Scientist: A methionine lies amid the helices that form this site on a bacterial NYN domain-containing protein. A 64-residue minibinder lays two helices across it.

The target reads: MNNYAFIDSQNLNLSIREQGWNLSFKRFRRYLEDKYGVRKAFIFIGYMPTNESLYTSLQEYGYILIFKPTLSLPDGKPKGNIDAELVLHTMIEYQNYDKVVIVTGDGDFHCLIEYLKKQNKLRRIIIPNRVKFSSLLRKFASDMTFMNDLREKLEYK

The starting binder reads: NRRRLYRRYRENFRVAVRIAIRNLARRAREDGDDDVEEFIREARRLTKYIRRRFRIYVKKLLKK

This is the structural model for those sequences.
């Protein structure tokens, strides 16, 4: 299989820590390959200078990092184009993959997921936390895996 | 074959824009924001952003 994964990282770590454990990104990369045939795994992540060792480790584990630009709003609040970057790259790579795994619990991706499902290109949605995901995604219940159920495989100690 | 490949990427770009604008419209409705002129400005800015990024990455892919 030649599948790709597109990972919204913003709340992934927070969602796992709220469950009382820490995610091994190394094991998660292996899980994506072994379970879903993932050949390329894209992580969409904000750049912070203090996180450079994290970015190096993610690349060594086999993730492709896409750094999200930060946009300032008139009132000084930063605005990232998180969903725009993930959607953009999913469509740029469209001819290069068979199906995709989308890692998110954010309803901002429901339109993308709906399109991918209609095109028979959706392999799986991995939900970081079963109790804190958007109701907009509930119609895709048959395509979901919850990271809550993967703790024993993916926990970092 | 290069012309067909560019046509496919252009089609993919249009789909990406459509998906992003649908999500922008949903967020506006959820927030109760009915300022049509601001929505149009945001949609144009988002389209321009996606076009610029798409061109950059498609050029990288076609170099391979």
């Amino acid at each position: 299989m030649n599948n790709y994964a597109f990972i919204d990282s913003q709340n992934l770590n927070l969602s796992i820590r709220e469950q009382g454990w820490n995610l091994s990104f190394k094991r998660f990369r292996r899980y994506l390959e072994d379970k879903y045939g993932v050949r390329k795994a894209f992580i969409f992540i904000g750049y912070m200078p203090t996180n450079e060792s994290l970015y190096t480790s993610l690349q060594e584990y086999g993730y492709i990092l896409i750094f999200k630009p930060t946009l300032s709003l008139p009132d000084g609040k930063p605005k990232g184009n998180i969903d725009a970057e993930l959607v953009l790259h999913t469509m740029i790579e469209y001819q290069n993959y068979d199906k995709v795994v989308i890692v998110t619990g954010d309803g901002d991706f429901h339109c993308l997921i709906e399109y991918l499902k209609k095109q028979n290109k959706l392999r799986r949605i991995i939900i970081p936390n079963r109790v804190k995901f958007s109701s907009l995604l509930r119609k895709f219940a048959s395509d979901m895996t919850f990271m809550n159920d993967l703790r024993e495989k993916l926990e970092y100690k | 074959n290069r012309r067909r490949l560019y046509r496919r990427y252009r089609e993919n770009f249009r789909v990406a824009v459509r998906i992003a604008i649908r999500n922008l419209a949903r967020r506006a409705r959820e927030d109760g924001d009915d300022d049509v002129e601001e929505f149009i400005r945001e949609a144009r800015r988002l389209t321009k952003y996606i076009r610029r990024r798409f061109r950059i990455y498609v050029k990288k892919l076609l170099k391979k």

Colleague: The structures and binding changes here are all computed, and none is measured. Each mutant is compared with the template, the best binder so far.

Scientist: What does N23→H + F54→L do? The binder's N23 hydrogen-bonds to the backbone of target D108, and its F54 rests on target L88 and I92.

Colleague: Computed binding goes down sharply. H23 keeps that bond and reaches target I82, F109 and C111, while L54 retains only I92. Either swap could be responsible.

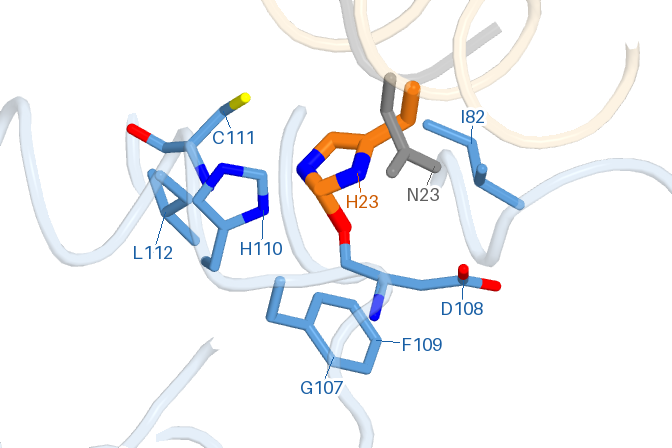
N23→H near target D108 and C111, with the old side chain gray, the new one orange and target residues blue. Each close-up shows one of several predicted models, with close polar atoms joined by dashes; the text goes by what most predictions agree on, which may be fewer bonds.

Scientist: And R8→N + Y49→F? R8 touches target Q95, while Y49 lies against target P69 and hydrogen-bonds to E85.

Colleague: Predicted binding goes down. N8 still meets Q95, but F49 loses P69 and, lacking a hydroxyl, the bond to E85. That may be the cost, though the swaps aren't separated.

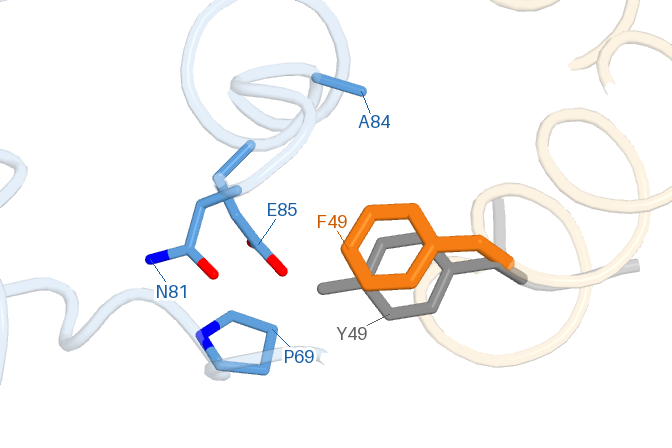
Y49→F beside target P69 and E85.

Scientist: Y9 only grazes target I92 and Q95. What about Y9→F?

Colleague: Down goes computed binding. F9 brushes I92 alone. The hydroxyl may suit the polar surroundings of Q95, but such faint contacts explain little.

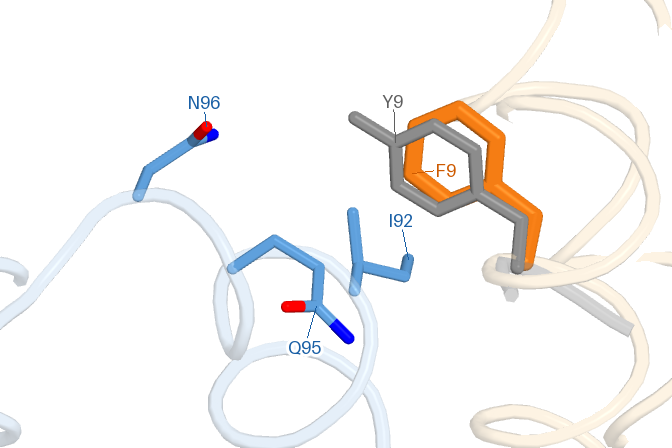
Y9→F near target I92 and Q95.

Scientist: R53 forms a salt bridge with target E85 and leans on L88. What happens with R53→K?

Colleague: Predicted binding holds steady, and the template stays. Lysine keeps both contacts, although the binder's Y49 slips off P69. Either long, positive side chain seems to serve.

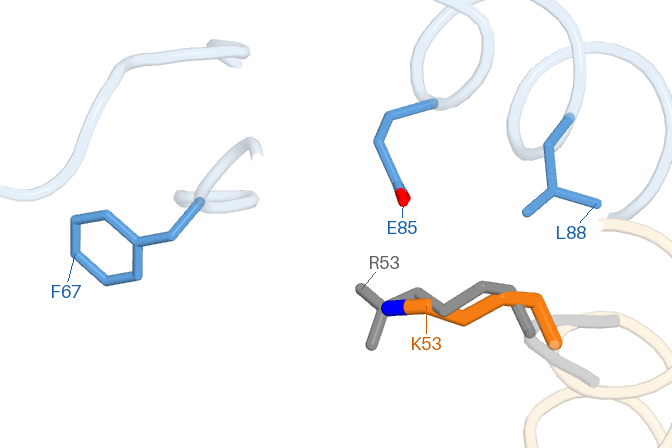
R53→K beside target E85 and L88.

Scientist: How about V15→A, where valine sits against target M91 and Y115?

Colleague: It sends computed binding down. Alanine keeps only Y115, and the binder's N12 loses its bond to the M91 backbone. New hydrogen bonds from the second helix apparently don't make up for the looser fit around the methionine.

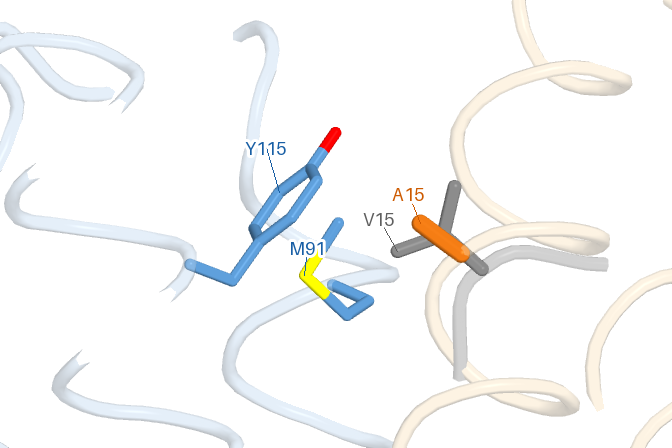
V15→A with target M91 and Y115.

Scientist: D31, on the first helix, has no lasting contact with the target. What does D31→A give?

Colleague: Computed binding goes up, and this mutant becomes the template. A31 makes no lasting contact either, so the interface offers no explanation. Alanine favors helices more than aspartate does, which might steady the binder.

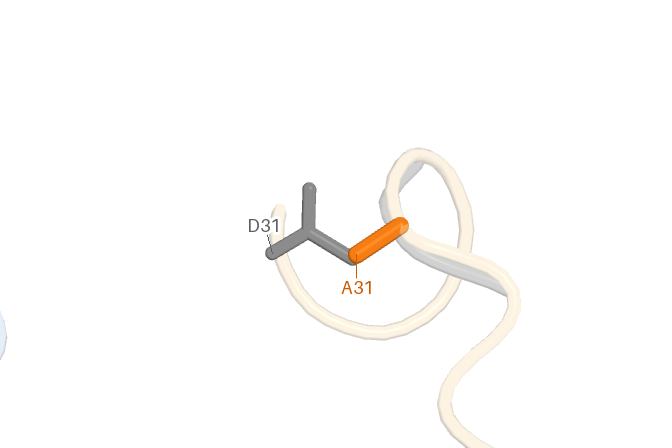
D31→A, with no target residue near enough to draw.

Scientist: On this template, Y9 just skims target I92. And Y9→W?

Colleague: Predicted binding goes down. Tryptophan sits more firmly on I92, but the binder's N12 loses touch with target Y94. Both replacement rings lack tyrosine's hydroxyl, which may matter more than size.

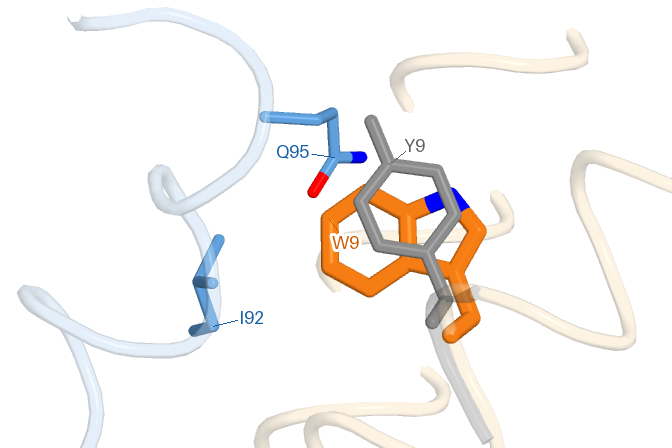
Y9→W near target I92 and Q95.

Scientist: What about F54→L alone? The ring now spans target M91 and I92.

Colleague: Modelled binding goes a long way down. Leucine reaches only I92, and the binder's R8 and N12 lose target Q95 and Y94, respectively. This hydrophobic patch seems to need the broader ring, and the swap could account for the earlier drop alongside N23→H.

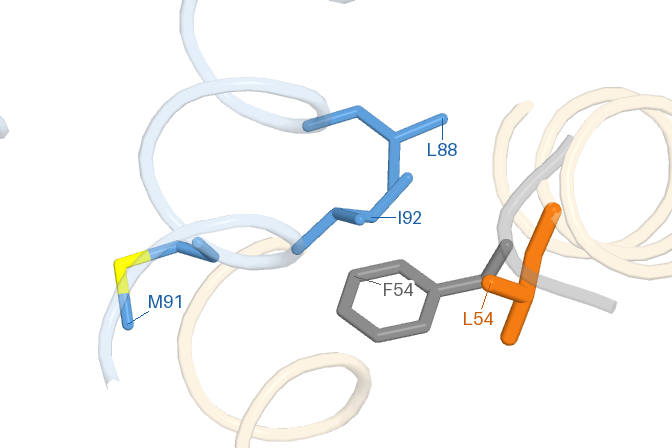
F54→L with target L88, M91 and I92.

Scientist: Take R8→D + Y57→A. R8 meets target Q95, and Y57 covers target H89 and I92.

Colleague: Computed binding goes down steeply. D8 still meets Q95, while A57 keeps I92 but loses H89, and new hydrogen bonds elsewhere don't compensate. Removing the ring is a plausible cause, but so is reversing the charge.

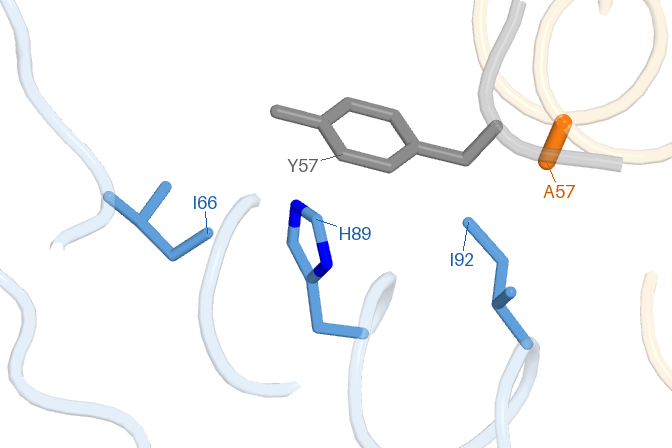
Y57→A near target H89 and I92.

Scientist: And R45→Y + Y49→D? R45 rests against target L73, and Y49 engages target P69 and E85.

Colleague: The prediction has binding far down. Y45 hardly reaches L73, and D49 gives up tyrosine's contacts while placing a negative charge beside E85. Repulsion is likely, though I can't divide the loss between the swaps.

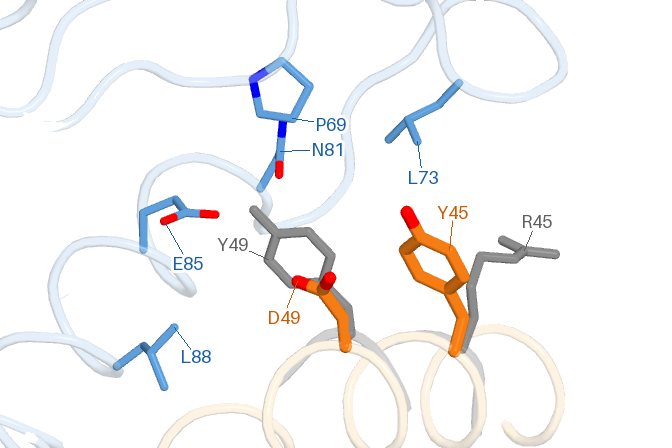
Y49→D + R45→Y with target P69, L73 and E85.

Scientist: How does R8→D + R27→K fare? R8 touches target Q95, and R27 pairs with target D108.

Colleague: Computed binding goes down. Both contacts survive, salt bridge included, so they don't explain it. The drop is smaller than when R8→D came with Y57→A, hinting that Y57 mattered there.

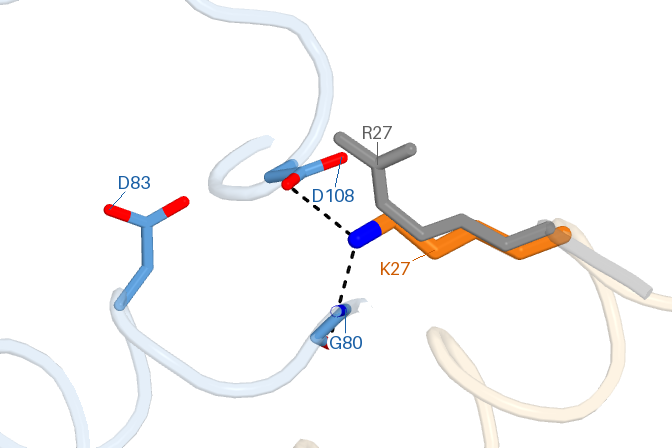
R27→K near target D83 and D108.

Scientist: What of R26→G + E37→D? R26 forms a salt bridge with target D108 and touches L136, while E37 has no persistent target contact.

Colleague: Predicted binding goes down with that pair. Neither new residue holds the target, and the binder's F54 loses target M91. The missing bridge is a likely cause, though both swaps could also weaken their helices.

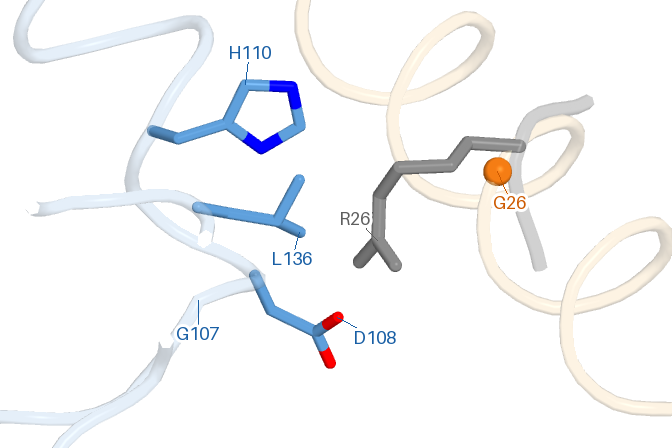
R26→G with target D108, H110 and L136.

Scientist: E38 has no regular partner on the target either. What about E38→D?

Colleague: Computed binding is essentially unchanged, so the swap isn't kept. D38 gains a salt bridge to target K79, but an exposed pair like that may be worth little, since water competes for both charges.

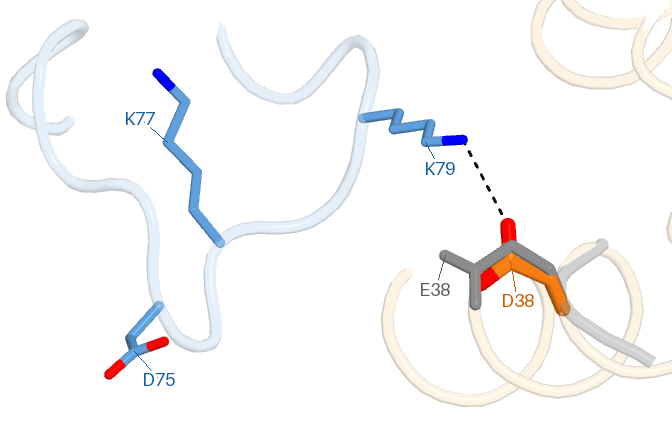
E38→D near target K77 and K79.

Scientist: I19 nestles among target V87, C111, L112 and Y115. What does I19→S do?

Colleague: Modelled binding goes down heavily, and the binder can't be placed with confidence, so I can't describe new contacts. A small, polar serine presumably leaves that greasy pocket unfilled.

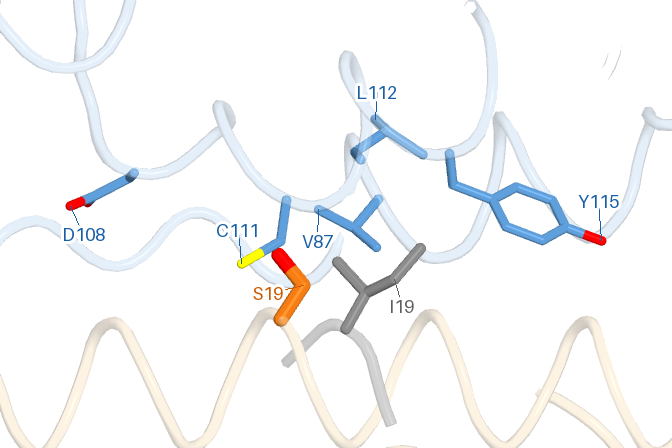
I19→S with target V87, C111, L112 and Y115.

Scientist: And R53→W, at the arginine that meets target E85 and L88?

Colleague: That takes computed binding far down. Tryptophan keeps L88 but loses the salt bridge. Since lysine was tolerated, positive charge probably matters here, although the ring's bulk may also hurt.

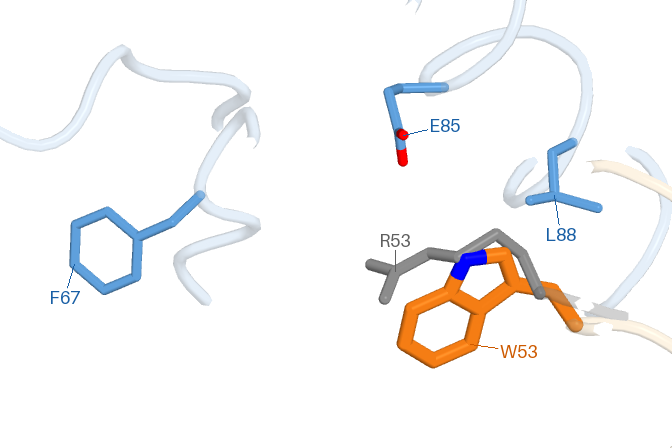
R53→W beside target E85 and L88.

Scientist: N12 lies against target M91 and Y94, and hydrogen-bonds to Q95 and the M91 backbone. What about N12→L?

Colleague: Predicted binding goes down drastically, and no reliable placement emerges. Leucine is similar in size but its side chain cannot make hydrogen bonds, which suggests that the amide helps fix the first helix in position.

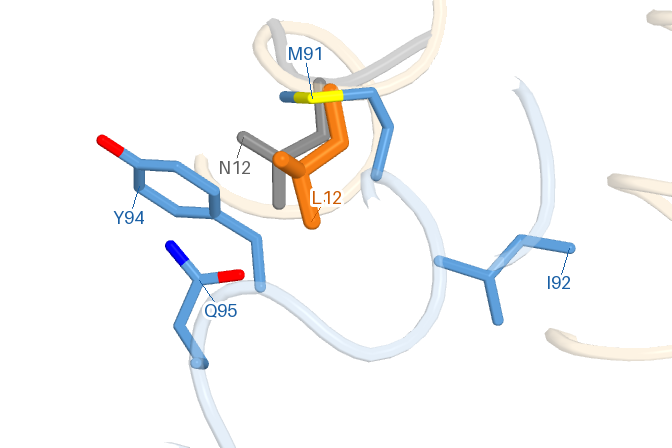
N12→L, laid onto the template's pose, near target M91, Y94 and Q95.

Scientist: Consider V15→A + A20→L. V15 contacts target M91 and Y115, while A20 has no stable contact.

Colleague: Computed binding goes up, and both swaps enter the template. A15 only brushes its partners, but L20 settles onto target A84 and V87. The binder's I19 also gains target M91, and its N23 adds a bond to D108, while R53 loses L88 and F54 loses M91. V15→A alone was unfavorable on the starting binder, so leucine covering more hydrophobic surface probably drives the gain, though it is never tested singly.

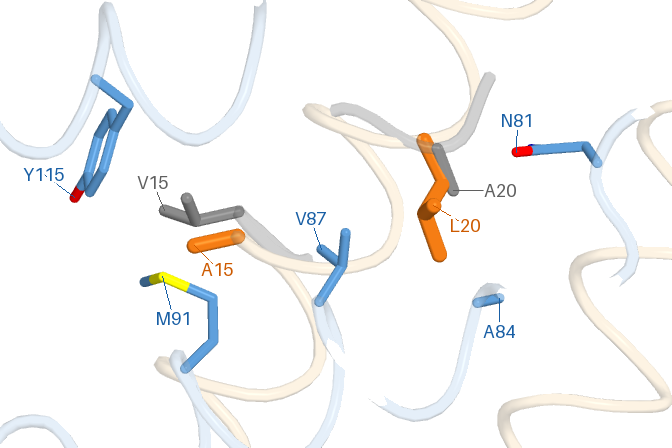
V15→A + A20→L with target A84, V87, M91 and Y115.

Scientist: R45 now sits near the like charge of target K79. How does R45→K come out?

Colleague: Binding goes down in the prediction, and the template stands. K45 makes only glancing contact with target L73, and the contacts give no clear reason for the loss.

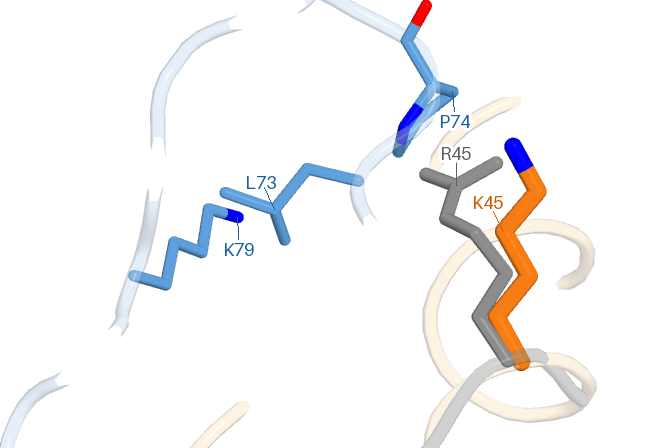
R45→K near target L73 and K79.

Scientist: Which design comes out best overall?

Colleague: The one carrying V15→A + A20→L + D31→A, with computed binding up from the start and a confidently predicted interface.

Its sequence is: NRRRLYRRYRENFRAAVRILIRNLARRAREAGDDDVEEFIREARRLTKYIRRRFRIYVKKLLKK

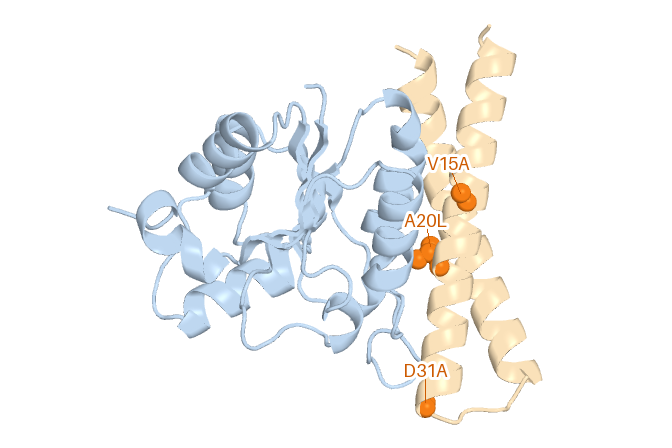
The whole final complex, with the target pale blue, the binder pale orange and side chains that differ from the start as orange spheres.

Scientist: So what does this target want from a binder?

Colleague: The predictions favor a hydrophobic center with well-matched polar partners around it. On the binder's first helix, that means I19 filling the target pocket of V87, C111, L112 and Y115, probably L20 over A84 and V87, and the N12 amide bonding to Q95 and the M91 backbone. Tyrosine is preferred at 9, and alanine over aspartate at 31.

On the second helix, they favor the F54 ring against target I92, and arginine or lysine at 53 facing E85. Mutants with paired swaps suggest, less firmly, keeping Y49 by target E85, Y57 over H89 and I92, and R26 and R27 beside D108.

They argue against a small polar residue at 19, a purely hydrophobic one at 12, a smaller one at 54, tryptophan at 53, lysine at 45 and, probably, an acid next to target E85. An extra contact at the rim doesn't by itself raise predicted binding.